Engineer: The target is an antibiotic biosynthesis monooxygenase from the Bacteroidota/Chlorobiota group, possibly a single domain of it: MGSPLVRIVRLTLRPDAVDAFREIFEKAAPVIRSSPGCISLELWADARFPNIVTTHSRWENAEALEHYRSSPFFRQTWARTKTLFAAPPFAASHVVAG

The starting nanobody, numbered sequentially along its chain, is: QVQLVESGGGLVQAEGSLRLSCLVSGDTELIIFMGWYRQAPGKQREFVARIFWDGSIKYADSVRGRFTISKDNSKKTLYLQMGSLQPEDTAVYYCRLYSAGSYWGQGTQVTVSS

This is the structural model for those sequences.
Amino acid sequence: MGSPLVRIVRLTLRPDAVDAFREIFEKAAPVIRSSPGCISLELWADARFPNIVTTHSRWENAEALEHYRSSPFFRQTWARTKTLFAAPPFAASHVVAG
Amino acid sequence: QVQLVESGGGLVQAEGSLRLSCLVSGDTELIIFMGWYRQAPGKQREFVARIFWDGSIKYADSVRGRFTISKDNSKKTLYLQMGSLQPEDTAVYYCRLYSAGSYWGQGTQVTVSS
């Protein structure tokens, strides 16, 4: 039983794209949460700039995350989401160290 | 480049109906939604109806039950069927397509007389 993996994805959206992103997330979140090995998913909005958002997700292991990220659902969702960016996204996986 | 051309506006008496059309031309990729917005004189442009890439639909509360949004992909046309029209529905109606940005039509006038 490996340590949970924490996935952080931070997006800088065009200011006029925030509502469109919220619609994408509303539709995607139930599917992501149902993915095998997904423990949790949250959407965070920056406290000052609502067009800067972060998804925080926890996964049982790296294989579970990679299975989701290689799915047709992910590819289709990400392709639409990319059209909303004002800057390159940041994404990284972490293990809990403390 | 994308162009949107609205048609179907006009003068109609209260309780009447109109059908608006929006013809989409140009190269469209990864559409997030298409929709209708309206702007009455002296007021801000407001949301009326929106249809998303997955077919789901949202309406403004003020038009729910009276207006129906639909699209015909083969004709590249978005529709707004407006029923039970009231003078408060008088506005310029705009078509919007949102993909990698926002595209707007020039608008079509709808005038509802009492």

Analyst: All the structures and binding effects here are computed predictions, and none is a measurement.

Engineer: What happens with Ser56→Thr in the nanobody's CDR2 and Gly101→Pro in CDR3?

Analyst: Predicted binding is greatly reduced. In the starting design, Ser56 hydrogen-bonds to target Lys27, and Gly101 only grazes target Arg14. The mutant cannot be placed reliably on the target. Threonine keeps a hydroxyl, whereas proline restricts a previously flexible backbone, but this design cannot separate their effects. The starting design remains the template.

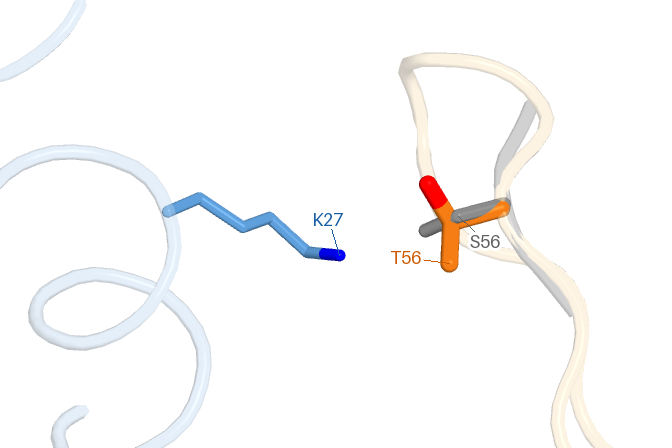
Ser56→Thr near target Lys27, overlaid on the template's pose, with the old side chain gray, the new one orange and target residues blue. These views use one predicted model apiece and draw its polar contacts as dashes; the discussion ignores those that don't recur across predictions.

Engineer: And Ser56→Gln by itself?

Analyst: That design is expected to be a much weaker binder, and no dependable complex emerges. Glutamine can form hydrogen bonds, but its polar group sits farther from the backbone than serine's. It may be too long to meet target Lys27 in the same way.

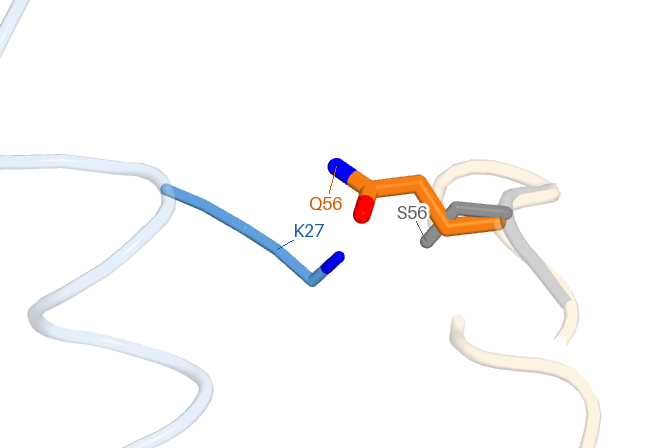
Ser56→Gln beside target Lys27, overlaid on the template's pose.

Engineer: What does Trp53→Phe do in CDR2?

Analyst: Predicted binding is essentially unchanged. Tryptophan lies against target Ile24, Lys27 and Arg80, while the smaller phenylalanine keeps only Arg80. The binder's Phe52 picks up Ile24, and CDR3 adds backbone-mediated hydrogen bonds to target Ala17 and Arg14. Binder Lys58 loses its packing on Glu23 and its salt bridge to Glu26. These gains and losses may cancel, and the template keeps Trp53.

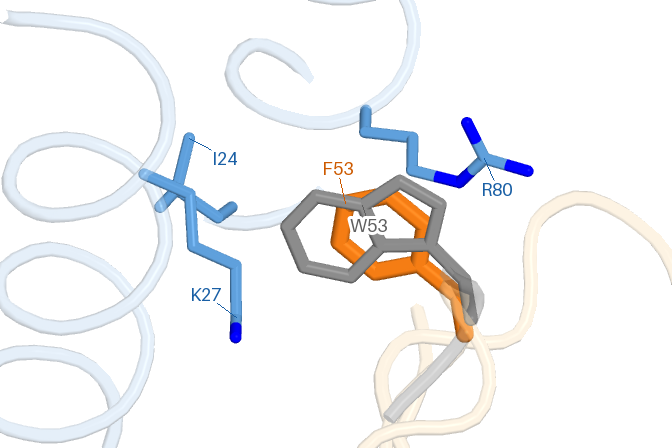
Trp53→Phe with target Ile24, Lys27 and Arg80.

Engineer: How about its neighbor, with Phe52→Gln?

Analyst: This mutation sharply reduces predicted binding. Phe52 rests against Glu23 and Lys27, one turn apart on a target helix, and with glutamine the binding position becomes uncertain. Although both target residues are charged, their side chains have hydrocarbon stems, which a flat ring probably covers better than a flexible amide does.

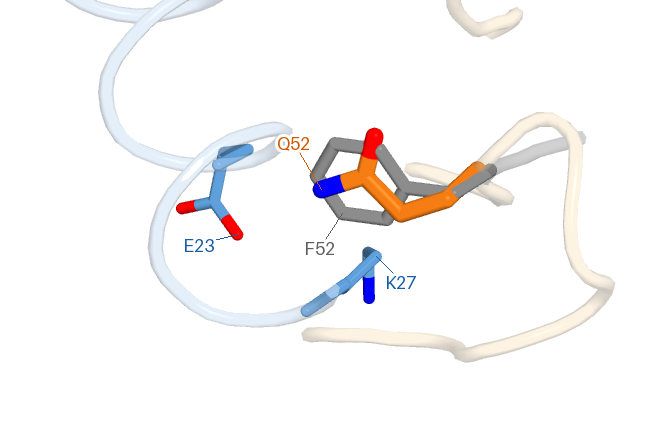
Phe52→Gln near target Glu23 and Lys27, overlaid on the template's pose.

Engineer: In CDR3, what follows from Tyr98→Gly?

Analyst: A far weaker binder is expected. Tyr98 hydrogen-bonds to target Arg14 and the backbone of Asp16, and it packs against Ala17, Ala20 and Leu84. Glycine gives no convincing bound structure. Removing the side chain presumably uncovers that nonpolar patch and may loosen the loop, though it is unclear from this design which of tyrosine's contacts matter.

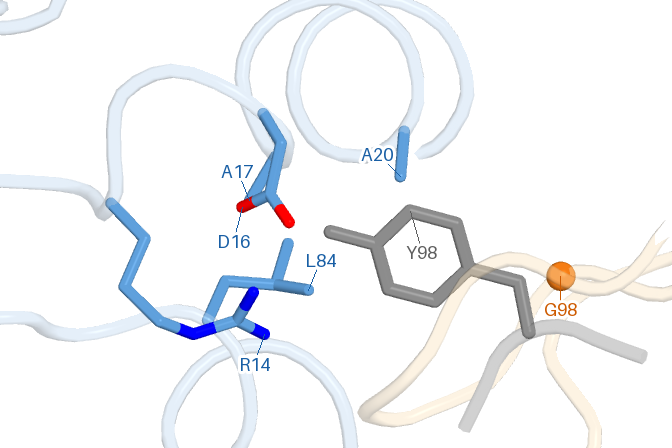
Tyr98→Gly with target Arg14, Asp16, Ala17, Ala20 and Leu84.

Engineer: Suppose Ile31→Phe in CDR1 is combined with Ala100→Lys in CDR3.

Analyst: Predicted binding is improved. Ile31 only brushes target Arg80, whereas Phe31 hydrogen-bonds to it through the backbone, as binder Glu29 now does too. Lys100 retains alanine's backbone hydrogen bond to target Arg14, and its longer side chain reaches Thr83. Binder Lys58 stops packing on target Glu23. The added contacts around the target helix carrying Arg80 and Thr83 may explain the gain, but neither mutation can take the credit alone. Both enter the template.

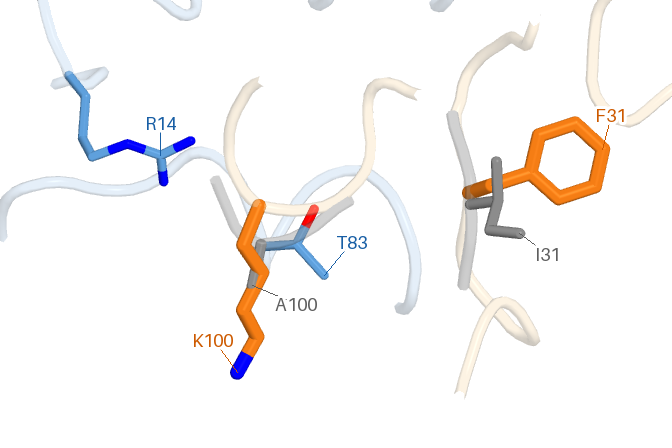
Ile31→Phe and Ala100→Lys, with target Arg14 and Thr83.

Engineer: From there, what about Phe31→Asn together with Arg50→Asp in CDR2?

Analyst: The pair is expected to make a much weaker binder, with no trustworthy placement. In the template, the Phe31 backbone bonds to target Arg80, and Arg50 forms a salt bridge with target Glu23. Aspartate would put a negative charge near that glutamate, which is a plausible cause, although asparagine may contribute. Neither is kept.

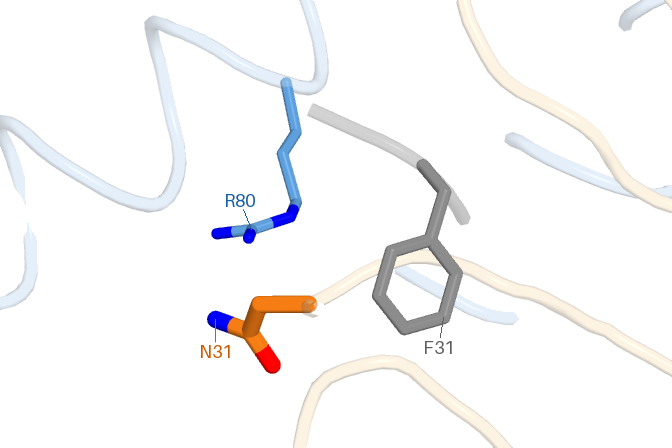
Phe31→Asn near target Arg80, overlaid on the template's pose.

Engineer: How does Phe52→Asn fare?

Analyst: Predicted binding is heavily reduced, and the complex is again poorly defined. Asparagine is shorter than glutamine and similarly polar, so it likely cannot replace the ring's broad contact with target Glu23 and Lys27.

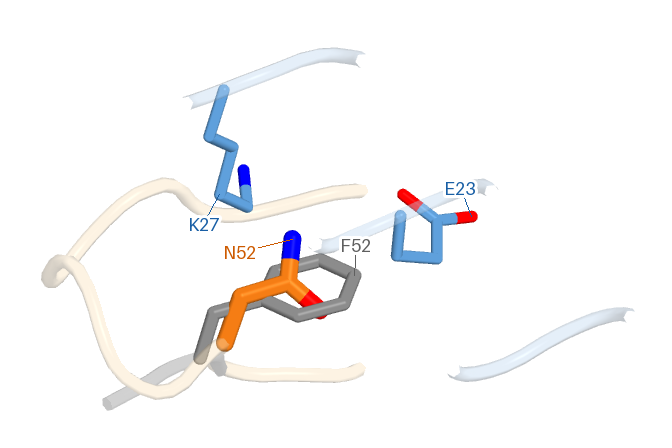
Phe52→Asn near target Glu23 and Lys27, overlaid on the template's pose.

Engineer: And Phe52→Gly?

Analyst: It too should be a far weaker binder, according to the predictions, which find no settled pose. Glycine brings no polar side chain, so the common problem among these three replacements seems to be the missing ring over target Glu23 and Lys27. Phe52 stays.

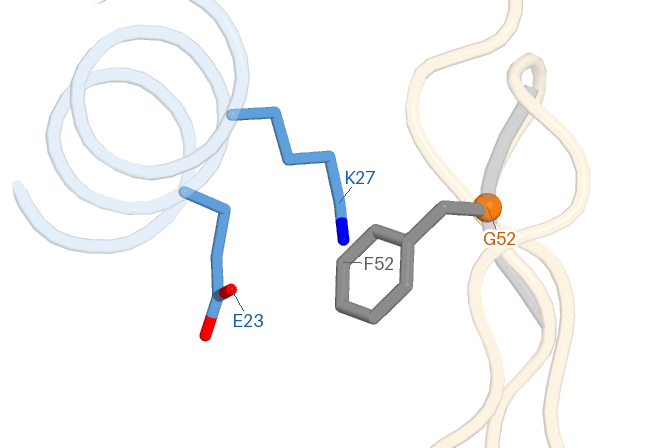
Phe52→Gly near target Glu23 and Lys27, overlaid on the template's pose.

Engineer: What is the effect of Lys100→Pro in CDR3?

Analyst: There is a large reduction in predicted binding. Lys100 touches target Thr83 and makes a backbone hydrogen bond to Arg14, while the proline design has no reliable bound arrangement. Alanine also makes that hydrogen bond, so a shorter side chain is probably not the whole explanation. Proline's constrained backbone may bend the loop away from Arg14.

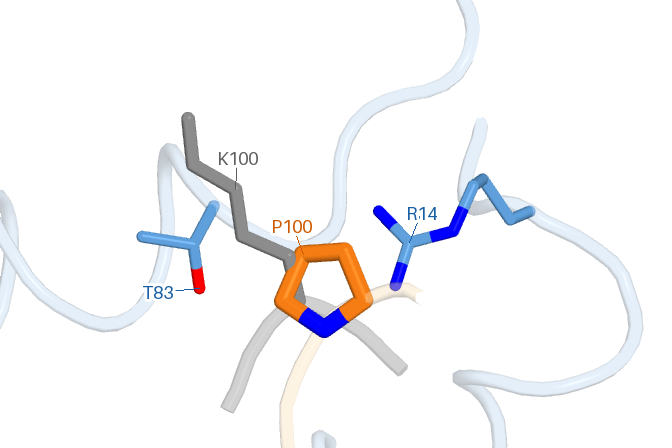
Lys100→Pro near target Arg14 and Thr83, overlaid on the template's pose.

Engineer: What does Ser56→Thr do on its own in this template?

Analyst: It leaves predicted binding about unchanged. Threonine hydrogen-bonds to target Lys27 just as serine does, consistent with a short hydroxyl-bearing side chain suiting this position. That points toward Gly101→Pro as the trouble in the first design, although the template has changed since then. Ser56 is retained.

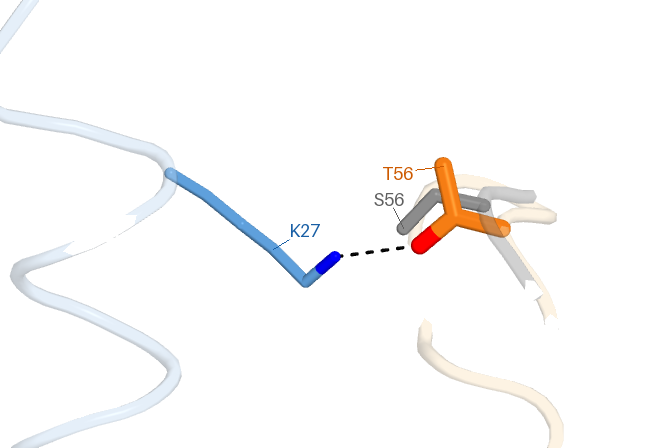
Ser56→Thr with target Lys27.

Engineer: What about Trp53→Tyr paired with Tyr98→Gly?

Analyst: Predicted binding is severely reduced, leaving no credible complex. The mutations disturb both the Trp53 packing against target Ile24, Lys27 and Arg80 and the Tyr98 contacts around Ala17 and Ala20. Tyr98→Gly alone causes a large predicted loss in the starting design and could account for this one, so we learn little about tyrosine at 53.

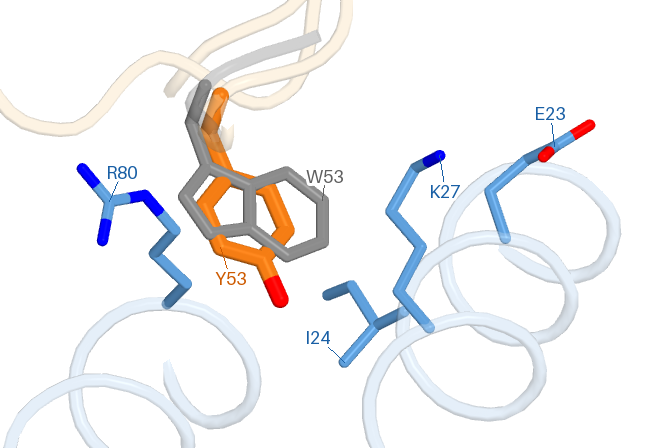
Trp53→Tyr near target Glu23, Ile24, Lys27 and Arg80, overlaid on the template's pose.

Engineer: Back in CDR1, how does Phe31→Thr compare?

Analyst: The expected binding strength is much the same. Thr31 preserves the backbone hydrogen bond to target Arg80, while binder Ile32 trades its contact with Arg80 for one with Leu84. Position 31 appears to work through its main chain, with no need for a ring. That adds suspicion to Arg50→Asp in the earlier pair, though asparagine at 31 is never examined alone. The template keeps Phe31.

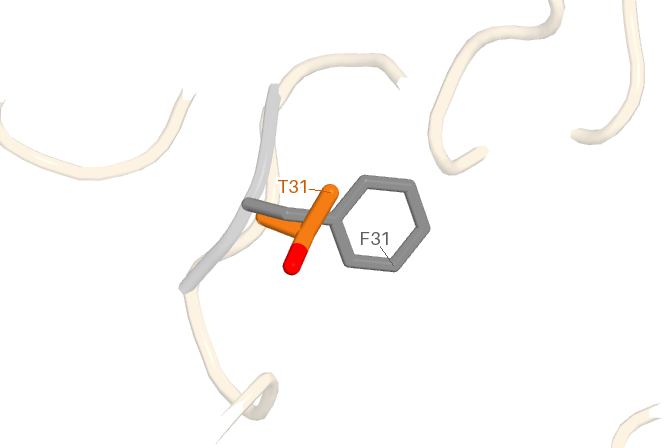
Phe31→Thr, with no target residue close enough to be drawn.

Engineer: What happens with Ser99→Leu in CDR3?

Analyst: A much weaker binder is predicted. Ser99 makes only glancing contact with target Thr83 and Leu84, and the leucine design cannot be positioned with confidence. Such light contacts do not explain the loss. One possibility is that the loop has no room for a bulky side chain here.

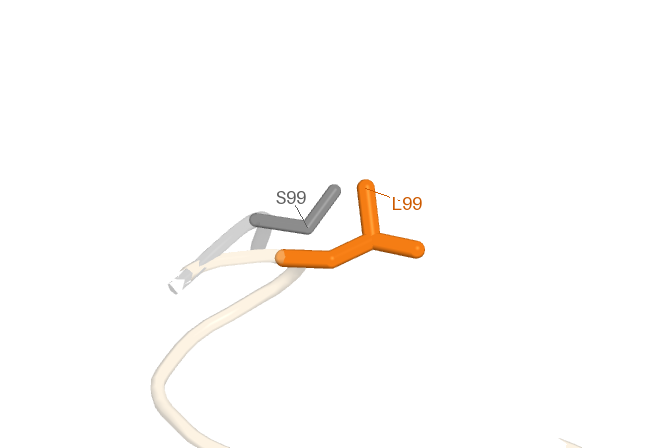
Ser99→Leu overlaid on the template's pose, with no target residue close enough to be drawn.

Engineer: And Tyr98→Ile?

Analyst: Predicted binding is greatly improved. Isoleucine keeps the packing on target Ala17 and Ala20, but gives up Leu84 and tyrosine's hydrogen bonds to Arg14 and Asp16. In CDR1, Ile32 and Phe33 now reach target Ala20, and Leu30 reaches Arg80. Binder Glu29 loses its backbone bond to Arg80, and Asp54 no longer packs against target Lys27.

A compact nonpolar side chain may let the nanobody settle closer to the two alanines while still covering them, which glycine cannot do. Tyrosine's hydrogen bonds appear dispensable. Ile98 joins the template.

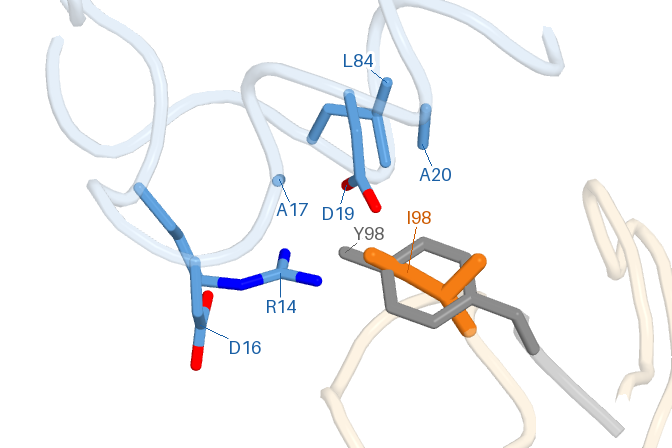
Tyr98→Ile with target Arg14, Asp16, Ala17, Asp19, Ala20 and Leu84.

Engineer: With that in place, what does Ser99→Gly do?

Analyst: This design is expected to be a stronger binder. In this template Ser99 hydrogen-bonds to target Arg14 through its backbone, and glycine keeps that bond. Nearby, binder Ser102 gains a hydrogen bond to Arg14 and loses its packing against Asp16. Glycine's small size and flexibility may help the loop fit, which would also agree with the leucine result. Gly99 is carried forward.

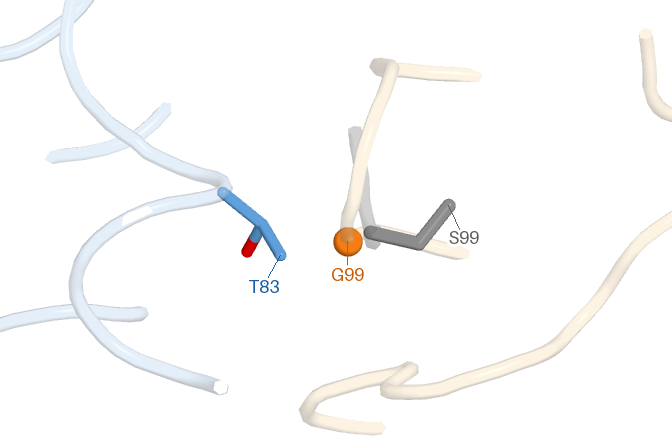
Ser99→Gly with target Thr83.

Engineer: How does Ile32→Phe in CDR1 turn out?

Analyst: It strongly reduces predicted binding. Phenylalanine keeps isoleucine's contacts with target Ala20, Ile24 and Arg80 and adds Leu84. However, binder Phe33 loses contact with target Glu23, and Trp53 with Lys27. The larger ring may act as a wedge between the two target helices and the nanobody, displacing its neighbors, so an extra contact need not mean a better fit. Ile32 stays.

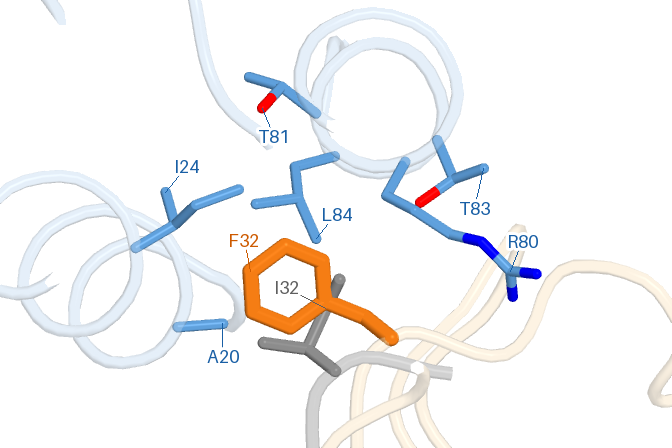
Ile32→Phe with target Ala20, Ile24, Arg80, Thr81, Thr83 and Leu84.

Engineer: What about Lys58→Val in CDR2?

Analyst: Expect a far weaker binder. Lys58 packs against target Glu23 and forms salt bridges with both Glu23 and Glu26, while valine makes no consistent contact with the target. It is short and uncharged, so it probably leaves this acidic stretch of helix less well compensated. The template keeps lysine.

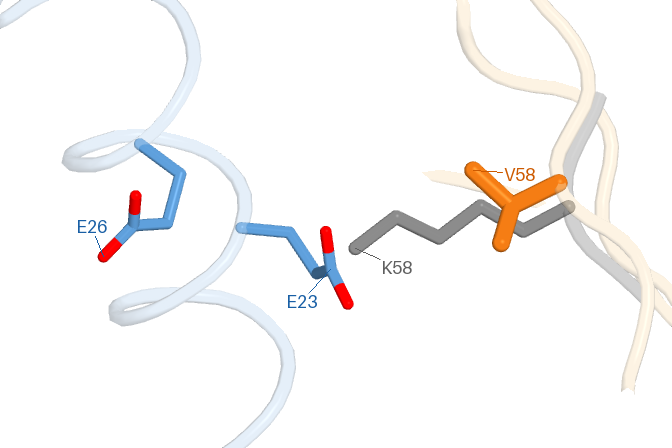
Lys58→Val with target Glu23 and Glu26.

Engineer: Which design is best overall?

Analyst: The one carrying Ile31→Phe, Tyr98→Ile, Ser99→Gly and Ala100→Lys. Its modelled interface is confident, and it is expected to be a much stronger binder than the starting nanobody. Its sequence is: QVQLVESGGGLVQAEGSLRLSCLVSGDTELFIFMGWYRQAPGKQREFVARIFWDGSIKYADSVRGRFTISKDNSKKTLYLQMGSLQPEDTAVYYCRLIGKGSYWGQGTQVTVSS

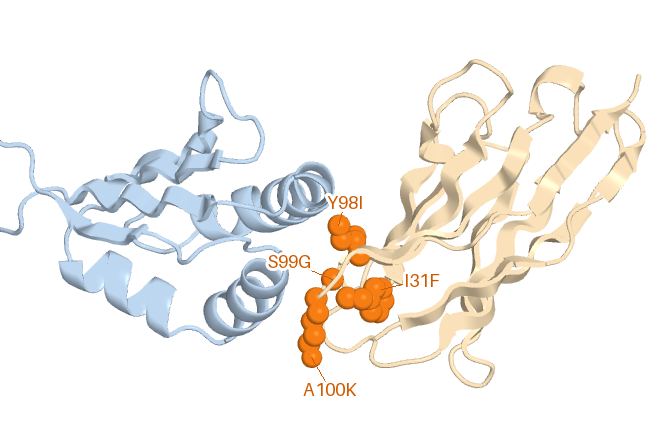
The whole final complex, with the target pale blue, the binder pale orange and side chains that differ from the start as orange spheres.

Engineer: So what does this target want from a binder?

Analyst: The predictions favor closely fitted nonpolar side chains on its helices. Binder Ile98 covers target Ala17 and Ala20, and Ile32 meets Ala20, Ile24 and Arg80. Position 52 favors its aromatic ring against Glu23 and Lys27, while 53 accepts either tryptophan or phenylalanine.

Around that packing, they favor complementary charges: binder Lys58 for target Glu23 and Glu26, and probably Arg50 for Asp19 and Glu23. Binder Arg96 also pairs with Asp19, and Asp54 with Lys27, though neither is varied. Serine or threonine at 56 supplies a hydrogen bond to Lys27. Backbone hydrogen bonds tie position 31 to target Arg80 and positions 99 and 100 to Arg14, with glycine preferred at 99.

The predictions argue against extra bulk at 32 or 99, glutamine at 56, glycine at 98, and proline at 100 or possibly 101. They also disfavor giving up the ring at 52 or the long, positively charged side chain at 58.